# A nanobody against a bacterial DUF2835 protein

The target is a bacterial protein containing a DUF2835 domain, and the chain studied here may be just one domain of it. The binding site spans two helical stretches and nearby loops. The binder is a nanobody, numbered sequentially rather than by an antibody scheme.

Target sequence: MPHYEFRLAISPEQYLAYYKGTIKQVIVTCDNGQRLQFPAALLRQFVSQHGIQGNFELQCDEQGRNATLIRRR

Starting nanobody: EVQLVESGGGLVRAGGSLRLSCAASLRISSDTLLILGWFRQDPGKEREFVAAILSSSDATSYPDSVKGRFTISKDNARNAVYLQMNNLKPEDTAVYYCAVMILGRGPSDDFDYWGQGTQVTVSS

The predicted pose of the binder on its target:
């Protein structure tokens, strides 16, 4: 099963910017150096008063669909 | 259940100003983790994002089309959200909707609750 690991440090203000109407995708650099793009909607469950902080893993099926985002720690 | 009621719409000449209000039945404070927003829509088109503010801070976001002319604000004591619209243009004519997204929920980019809308008409 494909999985991708990366760190996020997104401020509440940066997260709010996804709602200016044109950008709904997040681009990250994974721990292995790959660039990964996924819907910003996956981040909503992890938003706190300090934004989004921590180490994450994205899992998807073999076709790159049905992505699940998991906080590692 | 959350109720959102907009008011303050009307007819105004180009270059004029209007202030929209949104009364919410849900508590708006720094302790709640919400995105409070304004959207607008012409008949037959998709809703367009206009402004957003975090309930937990003063952080705001605007698209380029309204930046510098529109200001979103909130009033915790009145449980209300406002949109100050200055230097109005005919292309700002639309039905304006107040909306709320509750953060910390599962994946979605949709707002959870919507008002009924208030008409803004800008004549040239």
């Amino acid at each position: 099963m494909p999985h991708y690991e990366f760190r996020l440090a997104i401020s509440p203000e940066q997260y709010l910017a996804y709602y200016k109407g044109t950008i709904k995708q997040v681009i990250v650099t994974c721990d292995n150096g790959q660039r990964l793009q996924f819907p910003a909607a996956l981040l909503r469950q992890f938003v706190s008063q300090h934004g989004i902080q921590g180490n994450f893993e994205l899992q998807c099926d073999e076709q790159g669909r049905n992505a699940t985002l998991i906080r590692r720690r | 259940e959350v109720q959102l009621v907009e008011s303050g719409g009307g007819l105004v000449r180009a270059g004029g100003s209007l202030r929209l209000s949104c009364a919410a039945s849900l508590r708006i404070s720094s302790d709640t983790l919400l995105i409070l927003g304004w959207f607008r829509q012409d008949p037959g088109k998709e809703r367009e994002f206009v402004a957003a503010i975090l309930s937990s801070s003063d952080a705001t976001s605007y698209p380029d089309s309204v930046k510098g002319r529109f200001t979103i604000s909130k009033d915790n004591a009145r449980n209300a959200v406002y949109l100050q619209m200055n230097n109005l243009k005919p292309e700002d004519t639309a039905v304006y909707y107040c909306a709320v997204m509750i953060l910390g929920r599962g994946p979605s980019d949709d707002f959870d609750y919507w008002g009924q809308g208030t008409q803004v008409t800008v004549s040239s």

One helical stretch of the target runs from Pro12 to Lys20, with Lys24 in a loop beyond it. The other includes Ala41 to Gln45 and leads into a loop carrying Val47 to His50.

All structures and outcomes here came from computation, and none was measured in an experiment. Each mutant was compared with the parent, meaning the best design up to that point. Swaps always refer to the binder.

## The binder's loops against the two helices

The first mutant combined L54I and L103R. In CDR2, Leu54 had rested on target Pro12 and Leu16, while Leu103 in CDR3 lay against target Val47. Adding these swaps was predicted to make binding weaker. No reliable pose emerged, so the new contacts were unknown. A charged arginine may have suited the nonpolar valine poorly, but the change of branching at position 54 could also have mattered.

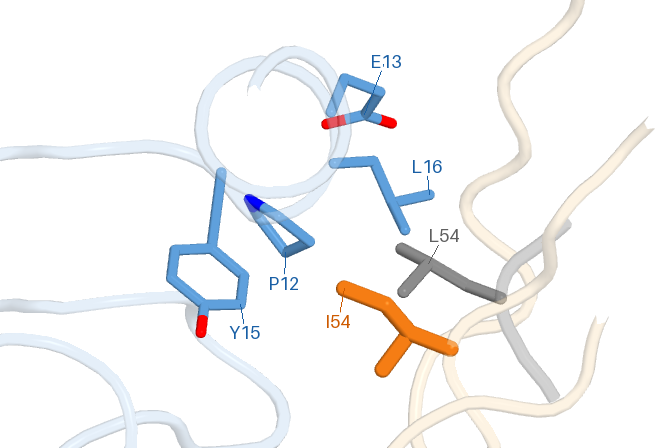
The L54I swap near target Pro12, Glu13, Tyr15 and Leu16, with the old side chain gray, the new one orange and target residues blue. Only one of the repeated predictions is pictured each time, with dashes for its possible hydrogen bonds; the description keeps to bonds found in a majority of the models.

Next came A52P and D109S. Ala52 had only grazed target Leu16, and Asp109 had brushed target Tyr19, Lys24 and Ala41. Carrying both swaps, the binder was expected to bind the target less readily, and it could not be placed with confidence. Such faint contacts did not explain the loss, although proline may have disturbed the strand leading into CDR2.

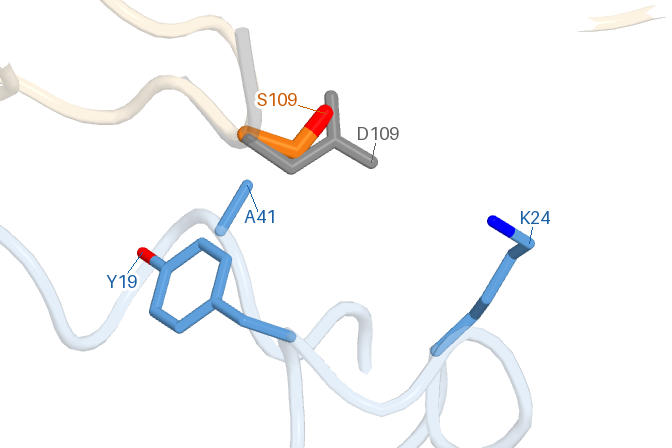
The D109S swap beside target Tyr19, Lys24 and Ala41.

T32P, P107S and D110E were made together. Thr32 had no stable target contact, Pro107 leaned on target Leu42, and the backbone of Asp110 hydrogen-bonded to target Arg44. With these swaps, the binder gripped the target better in the model and became the parent.

Pro32 stayed clear of the target, Ser107 touched it only lightly, and Glu110 kept the backbone bond. Elsewhere, binder Ser30 gained a hydrogen bond to target Gln49, Leu54 reached target Glu13, and Gly104 paired its backbone with target Val47. Backbone bonds from binder Arg105 to target Gln45 and from Ser108 to target Ala41 disappeared. The loops seemed to have resettled, though no single swap could be credited.

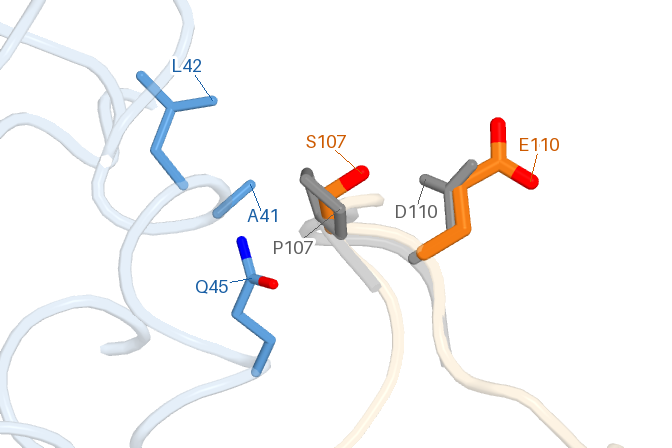
The P107S and D110E swaps near target Ala41, Leu42 and Gln45.

## CDR3 around target Arg44, and the CDR1 edge

S108G was tested alone, at a serine whose backbone hydrogen-bonded to target Arg44. This variant lost a great deal of predicted affinity. Gly108 barely reached target Ala41 and Arg44. Binder Asp109 picked up contacts with target Tyr19 and Lys20, but Ser30 and Leu33 let go of target Gln49, and Phe49 left target Tyr19. Glycine can make the same backbone bond as serine, so its flexibility probably let the loop slip out of position.

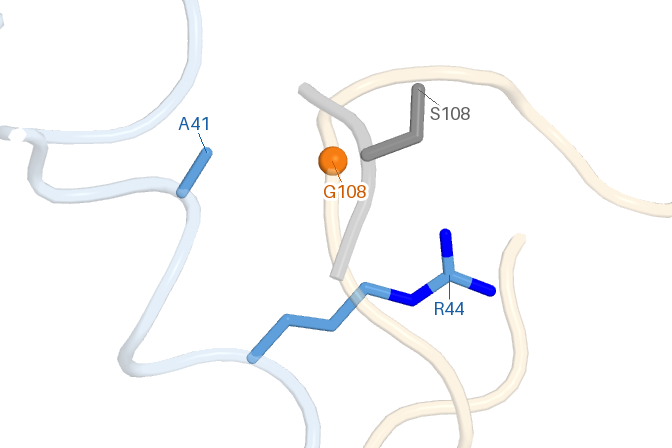
The S108G swap beside target Ala41 and Arg44.

S30D replaced the CDR1 serine that hydrogen-bonded to target Gln49. Adding it was predicted to leave binding about the same, and the parent was kept. Asp30 only skimmed the glutamine, suggesting that this bond contributed little. Water can readily replace a hydrogen-bond partner at the edge of an interface.

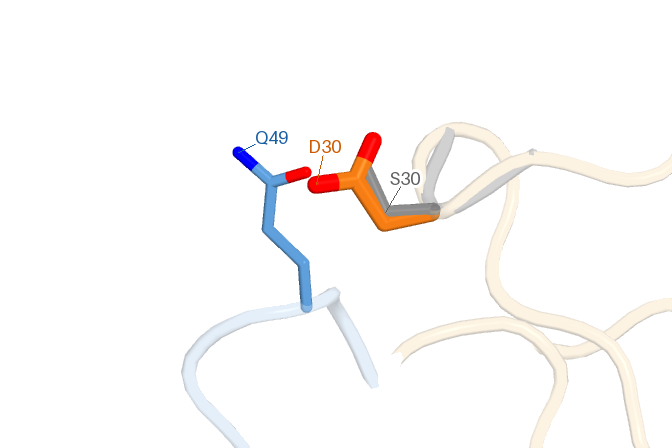
The S30D swap beside target Gln49.

Another mutant paired G106F with S108W. Gly106 had made a backbone-to-backbone bond with target Gln45, and Ser108 a backbone bond to target Arg44. So altered, the binder was expected to bind far less readily. The model gave no dependable complex. Large aromatic rings may have been hard to accommodate where the loop's backbone ran so close to the target.

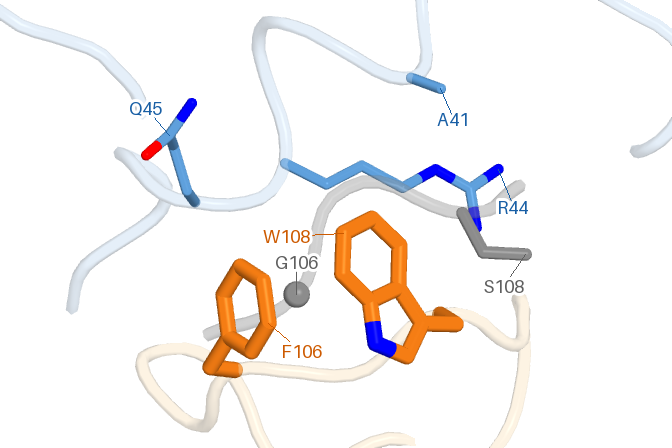
The S108W and G106F swaps near target Ala41, Arg44 and Gln45.

R105V, G106V and D109Q all lay in CDR3. The backbones of Arg105 and Gly106 had bonded to target Arg44 and Gln45, respectively, while Asp109 lightly touched target Tyr19, Lys24 and Ala41. With these swaps, the binder's modelled grip was worse.

Val105 barely met the target, and Val106 packed against Gln45 without the backbone bond. The backbone of Gln109 bonded to target Arg44, and Glu110 formed a salt bridge with target Lys24, but Leu33 lost target Gln49. Valine restricts the backbone, so the loop may have adopted a shape whose new contacts could not make up for the old ones.

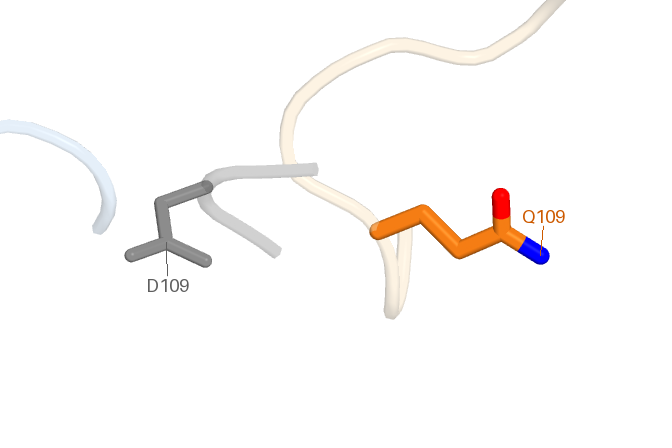
The D109Q swap, with the old binder laid onto the new pose and no target residue close enough to be drawn.

## The face around target Leu16 and the neighboring loops

L54Y and S61D were combined. Leu54 had covered target Pro12, Glu13 and Leu16, and Ser61 also touched Leu16. This variant suffered a large loss of predicted affinity.

Tyr54 still lay on target Pro12 and Leu16 and added a hydrogen bond to the Pro12 backbone, while Asp61 met target Leu16 and Lys20. Binder Ser107 gained target Leu42, but Ser30 and Leu33 lost target Gln49, and Leu103 lost target Tyr15. The larger ring may have displaced the binder, or the carboxylate may have been costly to strip of water beside a leucine.

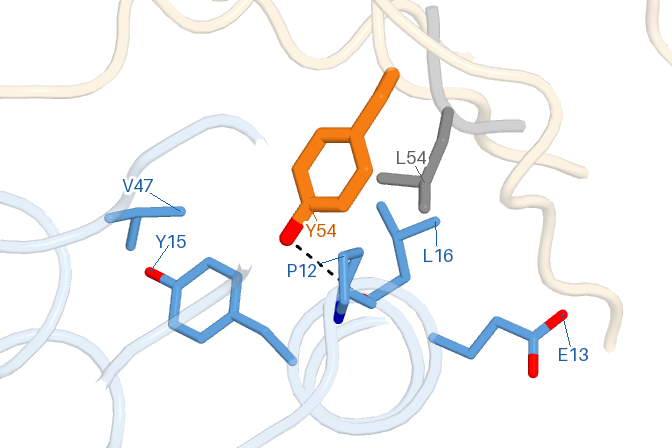
The L54Y swap among target Pro12, Glu13, Tyr15, Leu16 and Val47.

L33R came with S108R. Leu33 had packed against target Ser48 and Gln49, and the Ser108 backbone held target Arg44. Adding these swaps was predicted to make binding much weaker, and no convincing pose was found. Both introduced long, charged side chains, and the one at 108 might have been repelled by the target's arginine.

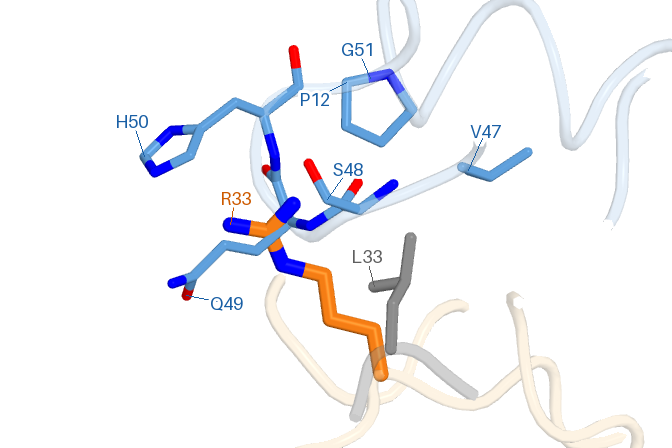
The L33R swap near target Pro12 and Val47 through Gly51, with the variant laid onto the earlier design's pose.

S61I changed only the serine that touched target Leu16. The binder was now expected to bind the target more readily, and this mutant became the parent. Ile61 spread across target Leu16, Tyr19 and Lys20, although binder Ile35 lost target Tyr15 and Phe49 lost target Tyr19. The likely benefit was fuller burial of a nonpolar patch, to which even lysine can contribute through the hydrocarbon part of its side chain.

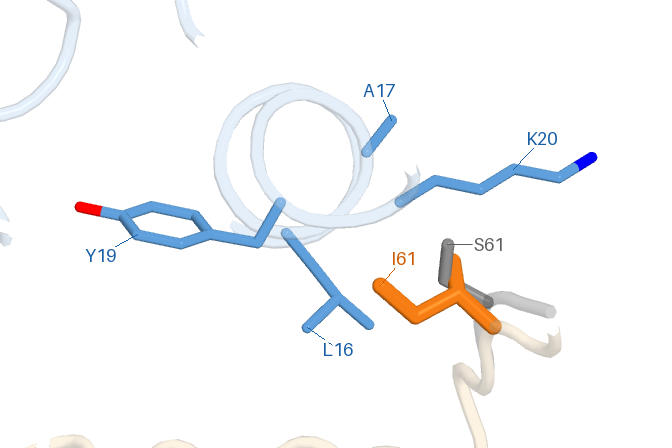
The S61I swap against target Leu16, Ala17, Tyr19 and Lys20.

I61P, S107D and D109T followed. Ile61 had covered target Leu16, Tyr19 and Lys20, Ser107 had grazed target Ala41, Leu42 and Arg44, and Asp109 had rested on target Lys24. With this set, the binder gripped the target worse in the prediction. Pro61 no longer reached Tyr19, Asp107 drew away from Leu42, and Thr109 left Lys24. Binder Leu33 also lost target Gln49. Thinner packing was a plausible cause, but it could not be assigned to one swap.

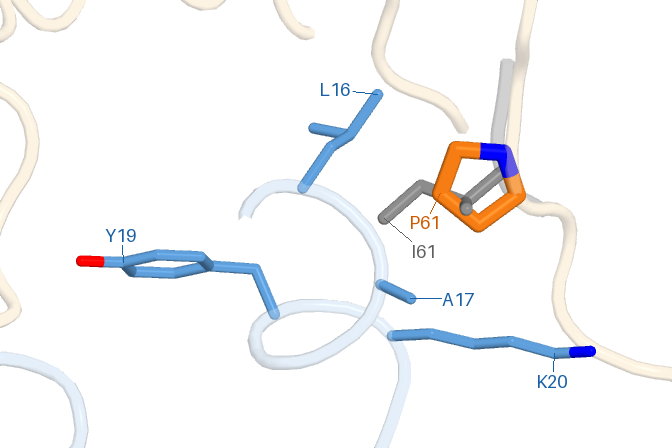
The I61P swap against target Leu16, Ala17, Tyr19 and Lys20.

S57Y was paired with S107T. Ser57 had hydrogen-bonded to target Glu13, while Ser107 made only glancing contact around target Leu42. The variant gained predicted affinity and took over as parent.

Tyr57 lay against target Pro12 and Glu13 and hydrogen-bonded to the backbone of target Gln49, as binder Leu54 gave up Glu13. Thr107 packed against target Leu42. Either swap could have helped: tyrosine offers a broad ring with a polar tip, and threonine adds a methyl group suited to a neighboring leucine.

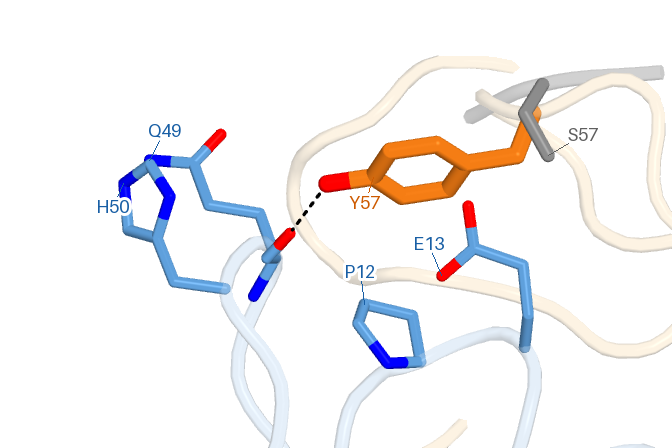
The S57Y swap near target Pro12, Glu13, Gln49 and His50.

## The length of CDR3 and its flanking contacts

S30F, R105K and G106T made up the next mutant. Ser30 had bonded to target Gln49. Arg105 had a backbone bond to target Arg44, despite their like charges, and Gly106 paired its backbone with target Gln45. Adding the three swaps was predicted to weaken binding greatly, and the pose was uncertain. As in the other mutants at position 106, losing glycine may have distorted the loop, but that change was never tested alone.

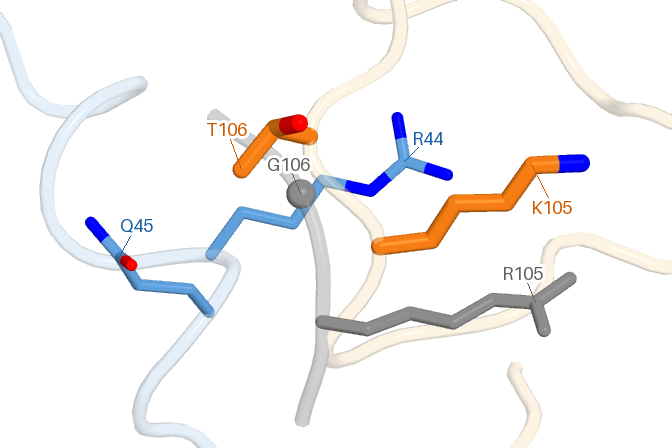
The G106T and R105K swaps beside target Arg44 and Gln45.

T107A shortened the side chain that rested on target Leu42. With alanine there, the binder was expected to bind less readily. Ala107 lost the leucine and only brushed target Ala41 and Arg44. This single swap showed that threonine mattered in this parent, probably by reaching the leucine while still allowing a suitable loop shape.

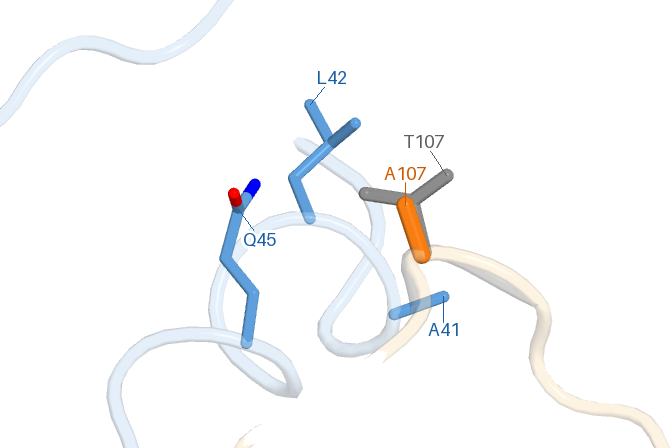
The T107A swap near target Ala41, Leu42 and Gln45.

I61V was combined with D112N. Ile61 had packed on target Leu16, Tyr19 and Lys20, and Asp112 had formed a salt bridge with target Arg44. With both swaps, the computed grip was far worse, and no trustworthy pose remained. Asparagine resembles aspartate in shape but lacks its charge, so losing the salt bridge was a likely contributor. The shorter valine may also have covered less of the helix.

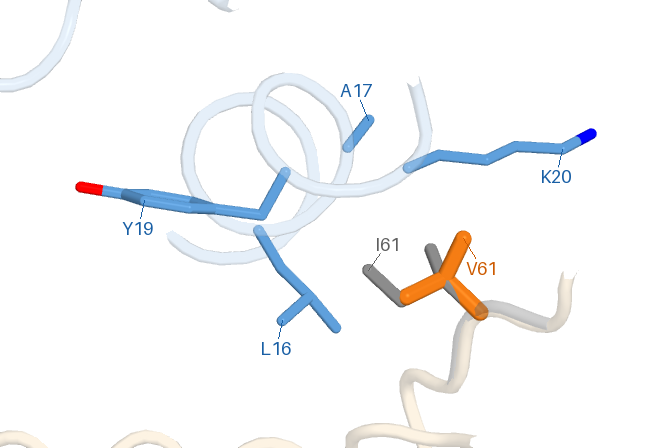
The I61V swap near target Leu16, Ala17, Tyr19 and Lys20, with the variant laid onto the earlier design's pose.

T60F and S108L replaced a threonine that scarcely touched target Leu16 and the serine whose backbone bound target Arg44. This variant lost much of its predicted affinity and could not be positioned reliably. Phe60 may have contributed, but glycine and larger residues at 108 had all appeared in much poorer mutants, suggesting that serine supported the loop's shape.

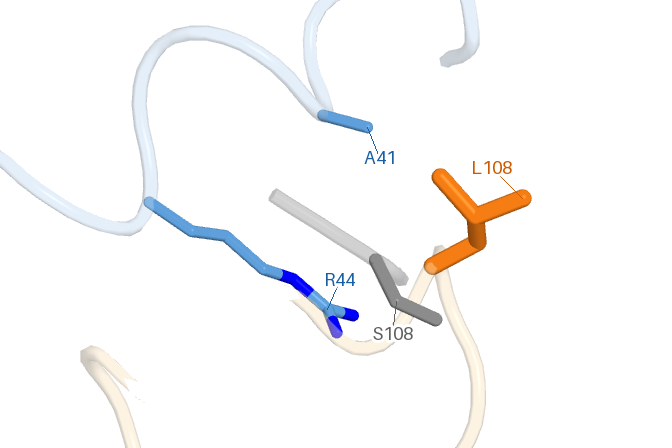
The S108L swap beside target Ala41 and Arg44.

G104Y was made with D112S. Gly104 had paired its backbone with those of target Arg44 and Val47, and Asp112 supplied the salt bridge to Arg44. Adding these swaps was predicted to make binding far weaker, with the binder's placement unresolved. A ring might have crowded the close backbone pairing, while serine could not supply the negative charge.

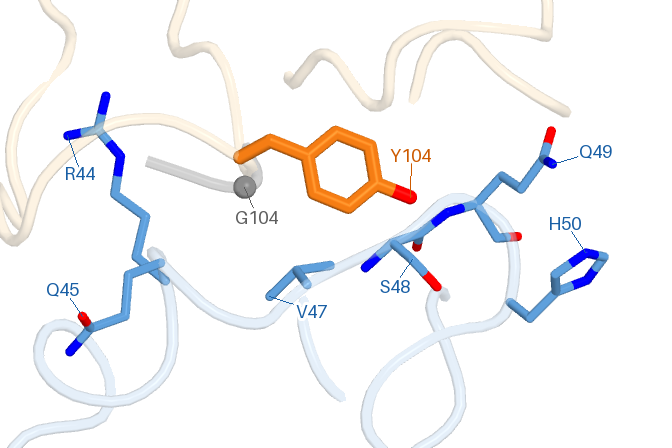
The G104Y swap near target Arg44, Gln45 and Val47 through His50, with the variant laid onto the earlier design's pose.

T107S and D112S replaced the threonine on target Leu42 and the aspartate paired with target Arg44. The resulting binder was expected to bind much less readily, and again no firm pose emerged. Earlier parents had docked with Ser107, so suspicion fell mainly on the loss of Asp112, although that swap was never isolated.

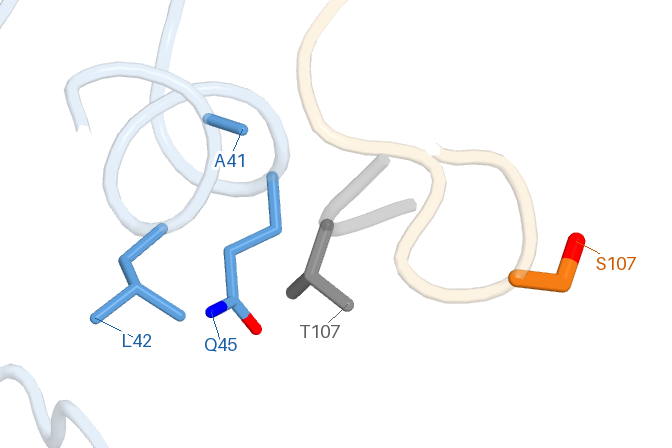
The T107S swap near target Ala41, Leu42 and Gln45, with the variant laid onto the earlier design's pose.

## What the predictions favor

The best design was the parent established by S57Y and S107T. Relative to the start, it carried T32P, S57Y, S61I, P107T and D110E. Its predicted binding was far better, and its interface was modelled with confidence.

Final nanobody: EVQLVESGGGLVRAGGSLRLSCAASLRISSDPLLILGWFRQDPGKEREFVAAILSSYDATIYPDSVKGRFTISKDNARNAVYLQMNNLKPEDTAVYYCAVMILGRGTSDEFDYWGQGTQVTVSS

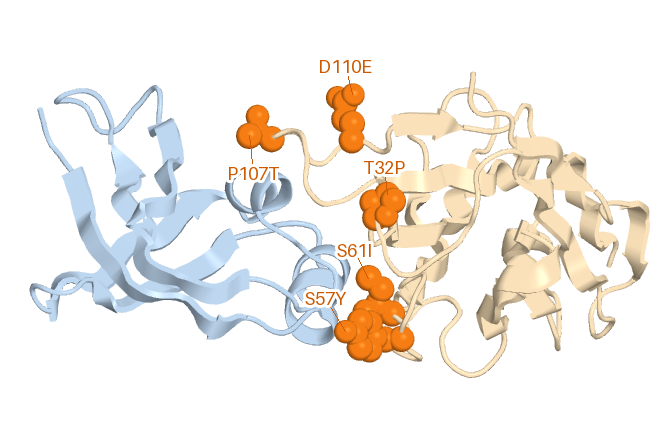
The final complex, with the target pale blue, the binder pale orange and side chains that differ from the start shown as orange spheres.

On the helix around target Leu16, the predictions favored nonpolar cover. Binder Ile61 had the clearest support, with Ile35 and Leu54 packing nearby. Tyr57 linked target Pro12 to the Gln49 backbone, although its benefit was never separated from that of Thr107. Leu33 and Leu103 added nonpolar contact toward the target's loop, while the Ser30 hydrogen bond appeared dispensable.

Around target Arg44, the predictions favored a CDR3 that presented its backbone for hydrogen bonding. That meant keeping Ser108, probably keeping glycine at 104 and 106, placing threonine at 107 against target Leu42, and retaining the negative charge of Asp112. Alanine at 107 and glycine at 108 were each unfavorable alone. Evidence from combined swaps also argued against bulky residues at 104, 106 and 108, arginine in place of Leu33 or Leu103, and a neutral residue at 112.